Side-chain changes in a minibinder against an archaeal SerA dehydrogenase

The surface covered by the binder was a largely nonpolar stretch of helices and strands, edged with charged residues, on the NAD-binding D-isomer specific 2-hydroxyacid dehydrogenase (SerA, PHGDH) from Nitrososphaerota. The binder was a three-helix protein of 63 residues. All structures and outcomes described here are model-based predictions, and none was tested experimentally.

Target sequence: MGSELKGKYLGIVGLGNIGKRLGRLARALNMNIIGYDVTPIDDEFSKEVGLMKADLDTLLSSADYVSFHVPLLDSTRHMINAEKLKMMKNTARIINTARGGVIDEEALYNSLKEGSLAGAALDVFEVEPATGNKLITLPNFIATPHMGAQTKEAQLLAANIIAEKIIQILRGVL

Starting binder sequence: SARAFLSLIDRLRSLLTEEQYRALRKLGEEELEAEEEMDEEEIEEFEEEMGALEPIFAFLVAN

Structure prediction before any mutation:
């Protein structure tokens, strides 16, 4: 529920245009924001949304939610490995809509199965399509459909489908 | 698109506080006004960015 987000920490990994838009959205949800980027984070943006700058390890250990907005590079492939996942609160959640391969999916599976991470949502995967991916079998995992729609009507329909799926899955917990 | 984002906000209204809903609607309406000033290339980039944000927003609010 949105009221439960007040005061929660959102970790944003990567603060390009998408990460900055997420920051403004998170402020509208009354969340606190921790940001990490390999390049300097814009001071005016940080002031606008009250962003706390941090290194990756501090971000992971502090966040209630983490979202990724980085390209896939040799340096970002499996940047979220088993060791990094263990730094996170066992109540924390991860979402990745950026690139498949940023999160080690075998490590993620183990963390979710063991209850070491509360939940995750991925829109991108190491191997696509994700139809055989064992993550999909987990009750605390959501695969969000890729938005392939090219018309405004199809985009509206896809957004509503995503919202309905997420609400239905998560109402079993609420 | 900005319209799709506003539609999602309204779809999720029952999961939002009044303060959150008002802030999100204001943000989405500002994006819609900005979208009206965009050329075709800017709109394409904007729609890609919004498509990445919508599932994140739904995930945060529903949890």
């Amino acid at each position: 529920m949105g009221s439960e987000l007040k005061g929660k920490y959102l970790g944003i990994v990567g603060l390009g245009n998408i990460g900055k838009r997420l920051g403004r959205l998170a402020r509208a949800l009354n969340m606190n924001i921790i940001g990490y980027d390999v390049t300097p984070i814009d001071d005016e943006f940080s002031k606008e949304v009250g962003l706390m700058k941090a290194d990756l390890d501090t971000l992971l250990s502090s966040a209630d939610y983490v979202s990724f907005h980085v390209p896939l590079l040799d340096s970002t492939r499996h940047m979220i490995n088993a060791e990094k996942l263990k730094m996170m609160k066992n109540t924390a959640r991860i979402i990745n809509t950026a690139r498949g391969g940023v999160i080690d999916e075998e490590a993620l599976y183990n963390s979710l199965k063991e209850g070491s991470l509360a939940g995750a949502a991925l829109d991108v995967f190491e191997v696509e399509p994700a139809t055989g991916n064992k993550l999909i079998t987990l009750p605390n995992f959501i695969a969000t459909p890729h938005m392939g729609a090219q018309t405004k009507e199809a985009q509206l329909l896809a957004a509503n489908i995503i919202a309905e799926k997420i609400i239905q899955i998560l109402r079993g917990v609420l | 698109s900005a319209r799709a984002f506003l539609s999602l906000i309204d779809r999720l209204r029952s999961l939002l506080t009044e303060e959150q809903y008002r802030a999100l609607r204001k943000l989405g309406e500002e994006e819609l006004e900005a979208e009206e000033e965009m050329d075709e290339e800017e709109i394409e980039e904007f729609e890609e960015e919004m498509g990445a944000l919508e599932p994140i927003f739904a995930f945060l609010v529903a949890n």

Each round introduced one or more mutations into the current lead, initially the starting binder, and compared the variant with it.

With Leu8→Trp installed in helix 1, the binder was predicted to be far inferior to the current lead. Leucine had rested against target Ala163. Tryptophan kept that contact and hydrogen bonded to the backbone of target Ala159, but binder Phe57 and Phe59 lost contact with target Leu25 and Ala120, respectively. The bulky indole may have disturbed the seating of helix 3.

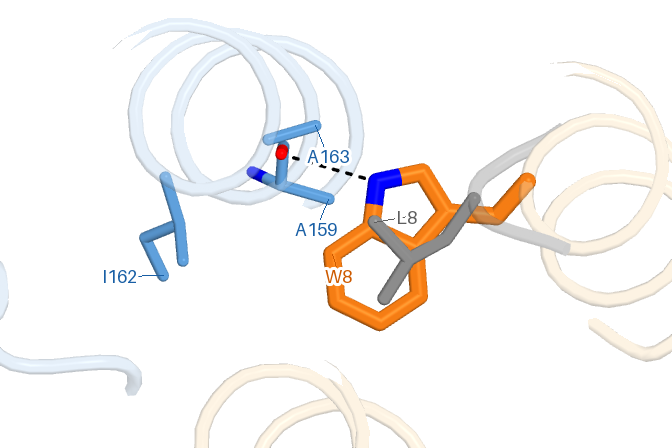
Leu8→Trp near target Ala159, Ile162 and Ala163, with the old side chain in gray, the new one in orange and target residues in blue. In every panel, a dashed line is a polar contact in that particular model; some don't hold up in repeat predictions, and the text doesn't count them.

For the Glu49→Gly variant, binding was expected to decrease relative to the current lead. This helix 3 glutamate had lain against target Ile18 and formed a salt bridge with target Arg21, whereas glycine scarcely reached either. The lost packing and charge pairing probably contributed, as might the poor helix propensity of glycine.

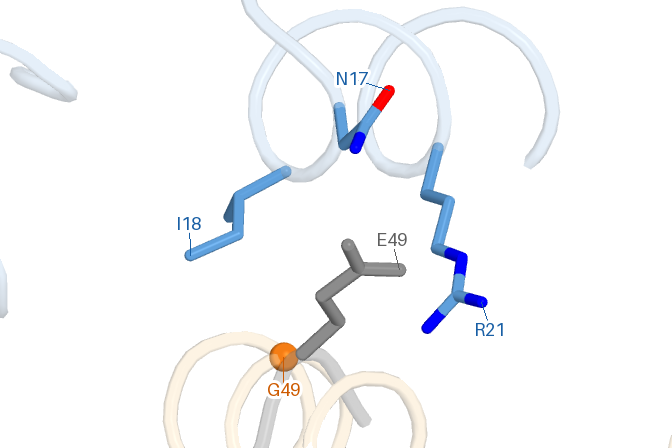
Glu49→Gly beside target Asn17, Ile18 and Arg21.

Thr17→Leu/Glu49→Asn/Phe59→Ile likely made the binder much looser. In the current lead, loop residue Thr17 touched target Ser3, Glu49 paired with target Arg21, and Phe59 in helix 3 lay against target Arg93, Ile95, Ala120, Ala121 and Ile142. The variant could not be placed reliably on the target, so its contacts were unknown. Removing both a charge and a well-packed ring was a plausible cause, but no mutation could be singled out.

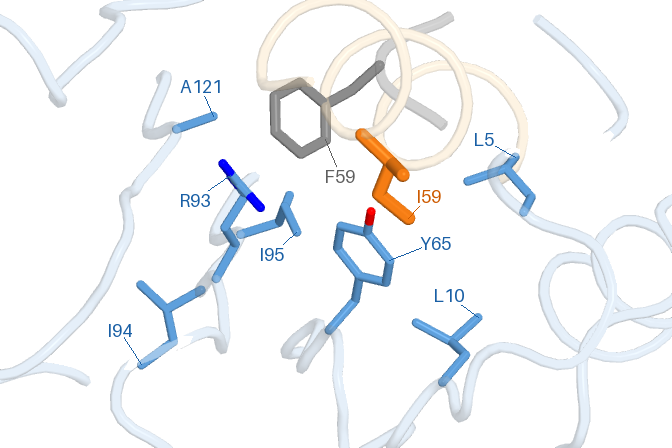
Phe59→Ile with target residues including Tyr65, Arg93, Ile95 and Ala121.

With Ala58→Lys in helix 3, the modelled binder proved markedly inferior. Alanine had only grazed target Ile166. Lysine pressed against target Ile162 and Ile166, while the hydrogen bond from binder Asn63 to target Arg93 disappeared. A long, charged side chain was probably costly among these nonpolar residues, despite the added contact.

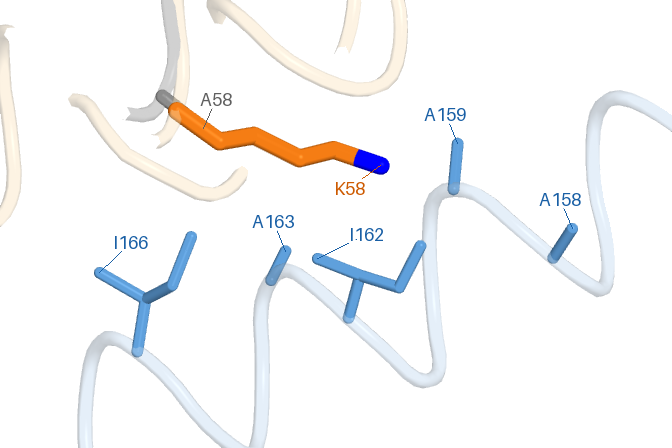
Ala58→Lys beside target Ala159, Ile162, Ala163 and Ile166.

For Leu16→Met, predicted binding stayed about level with the current lead. In the loop after helix 1, leucine had brushed target Leu29, and methionine instead brushed target Gly2. Binder Leu24 gained contact with target Leu29. Exchanging nonpolar side chains at so peripheral a position apparently mattered little.

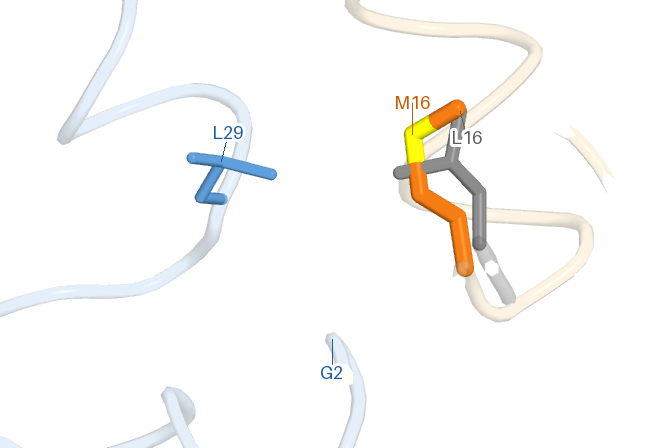
Leu16→Met near target Gly2 and Leu29.

Ser7→Glu likely left the binder neither tighter nor looser. This helix 1 serine had lain at the fringe of target Leu156 and Asn160, and glutamate only skimmed Leu156, forming no salt bridge. Several contacts lapsed elsewhere, including the bond from binder Asn63 to target Arg93, which suggested that this bond was dispensable. The starting binder remained the current lead.

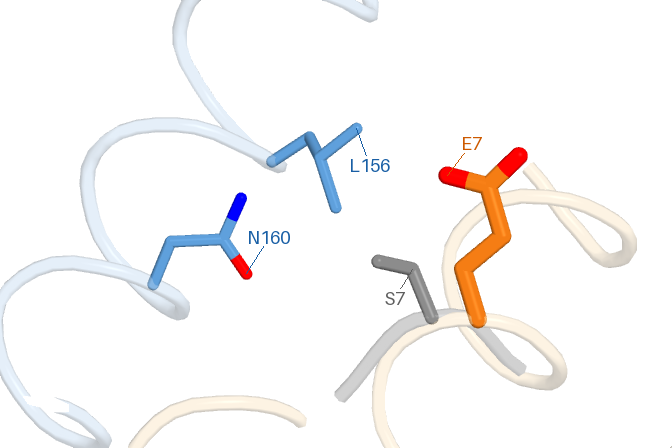
Ser7→Glu near target Leu156 and Asn160.

With Leu15→His installed at the end of helix 1, the binder was predicted to be superior. Leucine had contacted target Met1 and Ile167 and made a backbone hydrogen bond with target Gly2. Histidine retained the Met1 contact and the bond, with less consistent contact to Ile167. A more polar residue may have suited this edge of the interface, but the contacts did not explain the gain. The variant became the current lead.

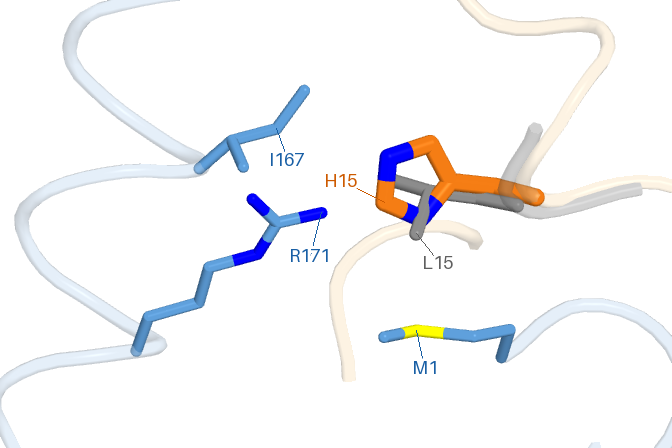
Leu15→His with target Met1, Ile167 and Arg171.

Once Phe59→Tyr was introduced, binding was expected to increase. Tyrosine preserved the packing of phenylalanine against target Arg93, Ile95, Ala120, Ala121 and Ile142, reached target Leu170, and hydrogen bonded to Arg93 and the backbone of Ala120. Binder Val61 also gained a backbone bond with target Met1. The hydroxyl apparently satisfied polar groups in this pocket while the ring kept its nonpolar contacts. The mutation was carried forward.

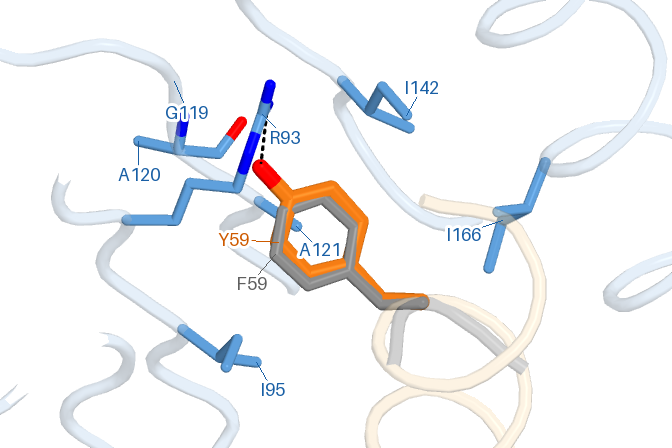
Phe59→Tyr among target Arg93, Ile95, Ala120, Ala121 and Ile142.

His15→Leu/Leu16→Met/Ala52→Glu likely made the binder tighter than the current lead. The restored Leu15 kept the backbone bond to target Gly2 without the packing that histidine had shown, and Met16 remained peripheral. In helix 3, Glu52 retained the alanine's contact with target Ile18 and backbone bond to target Thr97, and now also packed against Thr97. Binder Tyr59 lost its bond to target Arg93. The longer side chain at 52 was a reasonable candidate for the gain, given the earlier results at 15 and 16, but it was never tested alone. All three mutations were carried forward.

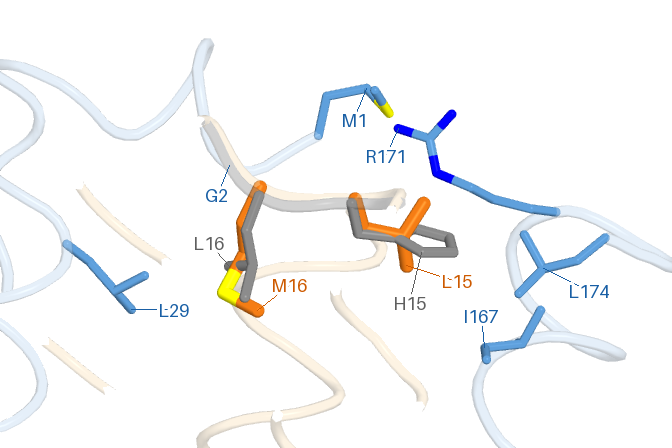
His15→Leu and Leu16→Met with target Met1, Gly2, Leu29 and Ile167.

With Leu8→Ser/Ala58→Val/Ala62→Ser installed, the binder was computed to be far inferior. Ser8 gave up the leucine's contact with target Ala163, and Ser62, near the end of helix 3, largely lost the alanine's contact with target Leu170. Val58 kept target Ile166 and additionally reached Ala163. Two polar substitutions facing a nonpolar helix could have been responsible, as could a β-branched residue at 58, and their effects were not separable.

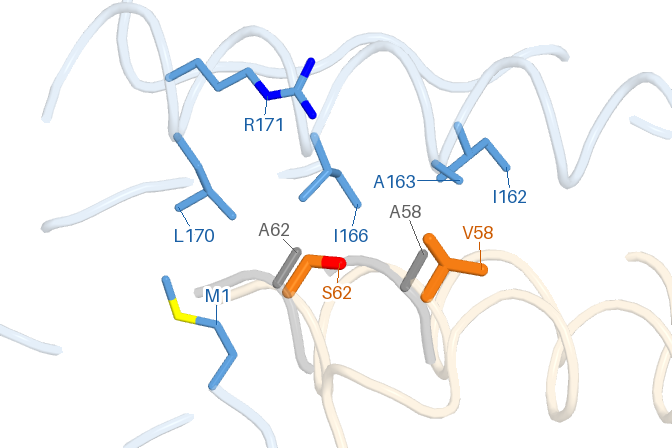
Ala58→Val and Ala62→Ser beside target Ala163, Ile166 and Leu170.

For Phe5→Trp/Glu19→Asp/Glu31→Asp, binding was expected to remain roughly unchanged. Trp5 in helix 1 lay against target Leu25, as phenylalanine had. In helix 2, Asp19 lost only a glancing contact with target Lys6, and Asp31 preserved the salt bridge with target Arg21. These conservative changes seemed to leave the main interactions intact, and they were not retained.

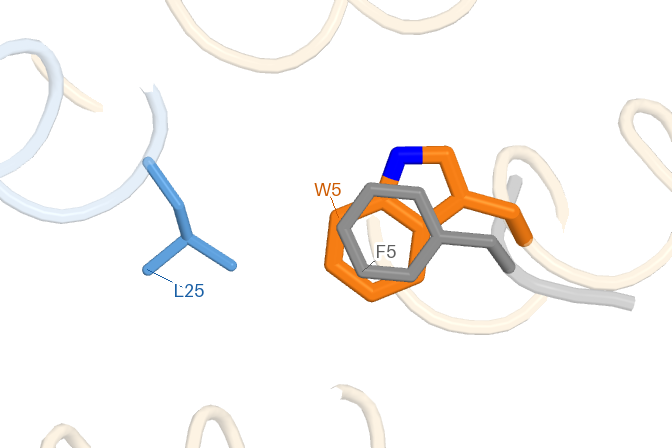
Phe5→Trp beside target Leu25.

Leu24→Ser/Phe46→Trp/Ile56→Leu likely loosened binding considerably. Leu24 in helix 2 had covered target Leu25, Ala28 and Leu29, a patch that serine hardly touched. In helix 3, Trp46 still lay against target Arg21, and Leu56 against target Leu22 and Ile95, although binder Tyr59 lost its bond to the backbone of target Ala120. Uncovering the nonpolar patch was the most evident defect, but altered shapes at 46 and 56 could also have contributed.

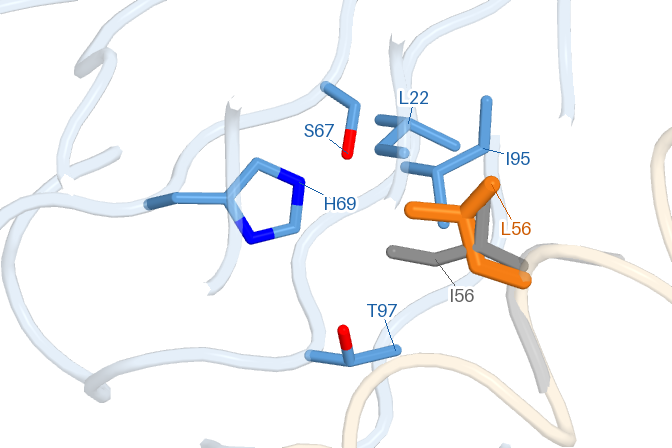
Ile56→Leu with target Leu22, Ile95 and Thr97.

With Glu49→Ile/Glu52→Asp/Leu60→Met in helix 3, the binder was predicted to be substantially inferior. Ile49 packed against target Ile18 and Arg21 but could not form the salt bridge. Asp52 kept the glutamate's contacts while placing its charge close to target Asp123. Met60 retained the leucine's contacts with target Met31 and Tyr65 and extended to target Leu5 and Leu10. The lost ion pair and the like-charge repulsion may together have outweighed any extra packing.

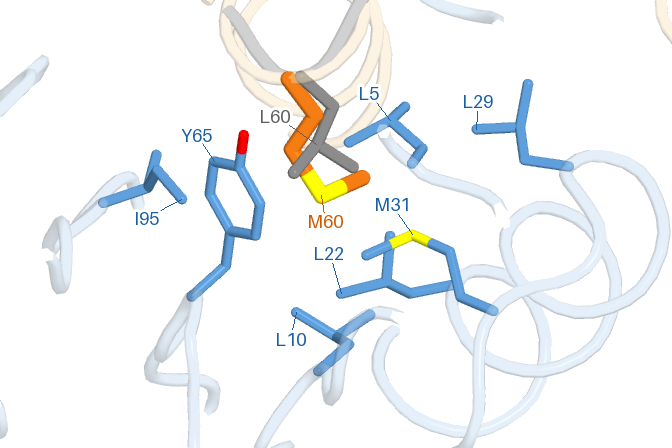
Leu60→Met among target Leu5, Leu10, Met31 and Tyr65.

For the Leu60→Tyr variant, predicted binding fell sharply. Leucine had fitted against target Met31 and Tyr65, whereas no dependable bound arrangement emerged with tyrosine. A rigid ring bearing a hydroxyl was probably too large or too polar for this site, although no specific clash could be established.

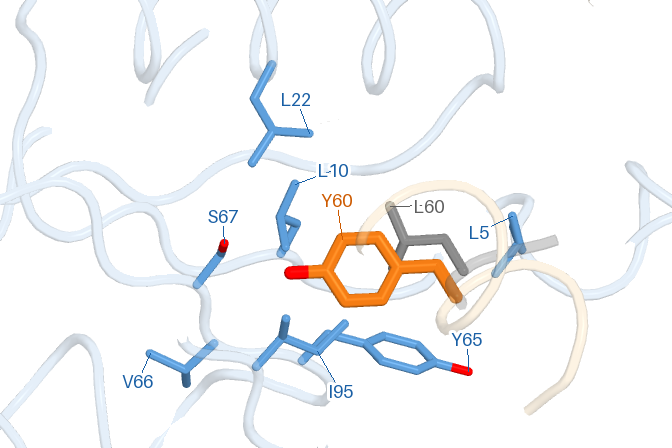
Leu60→Tyr with target residues including Leu5, Leu10, Leu22 and Tyr65.

Ser1→Arg likely made the binder much looser. The N-terminal serine had no persistent contact with the target, and arginine reached target Gln155. Elsewhere, binder Leu53 shifted from target Ile18 toward Leu25, and binder Tyr59 and Val61 lost their bonds to the backbones of target Ala120 and Met1. These changes hinted at a small repositioning, but did not clearly account for so large an effect.

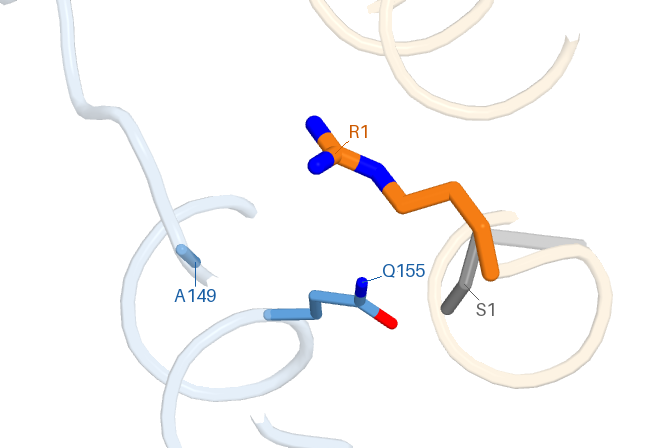
Ser1→Arg near target Ala149 and Gln155.

With Leu12→Ala installed in helix 1, the modelled binder proved about equivalent to the current lead. Leucine had packed against target Ile167, which alanine only approached. Binder Ala58 picked up contact with Ile167 and binder Glu54 bonded to the backbone of target Asn160, possibly compensating. The mutation was not retained.

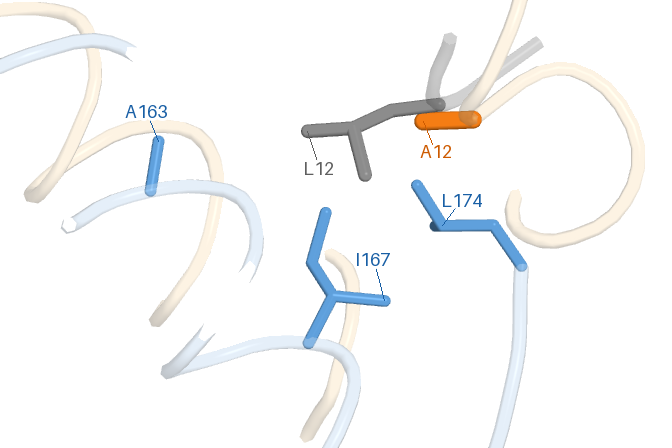
Leu12→Ala near target Ala163, Ile167 and Leu174.

The best design overall came from the ninth round and differed from the start by Leu16→Met/Ala52→Glu/Phe59→Tyr. It was predicted to bind far better than the starting binder, and its interface was modelled with confidence.

Final binder sequence: SARAFLSLIDRLRSLMTEEQYRALRKLGEEELEAEEEMDEEEIEEFEEEMGELEPIFAYLVAN

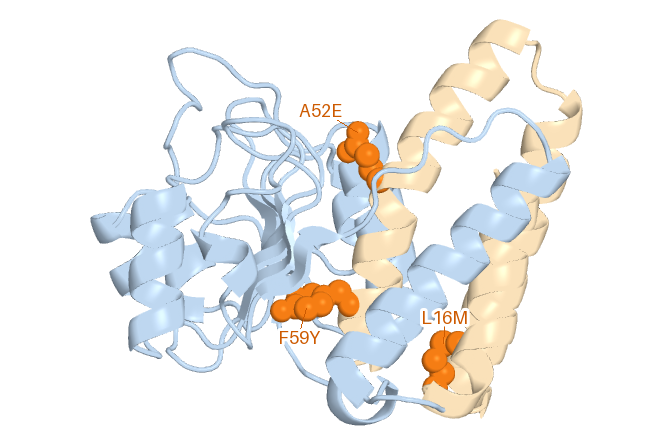
The final complex, with the target in pale blue, the binder in pale orange and side chains that differ from the start as orange spheres.

Taken together, the predictions favored an interface carried mainly by helix 3. Tyrosine was preferred at binder position 59, where it could pack near target Ile95 and Ile142 and bond to the backbone of target Ala120. Leucine suited position 60, against target Met31 and Tyr65, and alanine suited position 58, beside target Ile166. Binder Leu53 and Ile56 covered target Leu22 and its neighbors. Glutamate was favored at position 49, opposite target Arg21, which also paired with an acidic residue at binder position 31. On the flanks, the predictions supported leucine at position 8 and, from combined mutations only, Leu24, Glu52 and Ala62.

Binder positions 7, 12 and 16 tolerated the substitutions tried, as did 5, 19 and 31 when changed together. The predictions disfavored large aromatic residues at 8 and 60, lysine at 58, arginine at 1 and loss of the acid at 49. Less directly, they argued against serine facing nonpolar patches and aspartate close to target Asp123. Additional contacts alone were a poor guide, and the favored side chains were those that matched the size and polarity of their sites.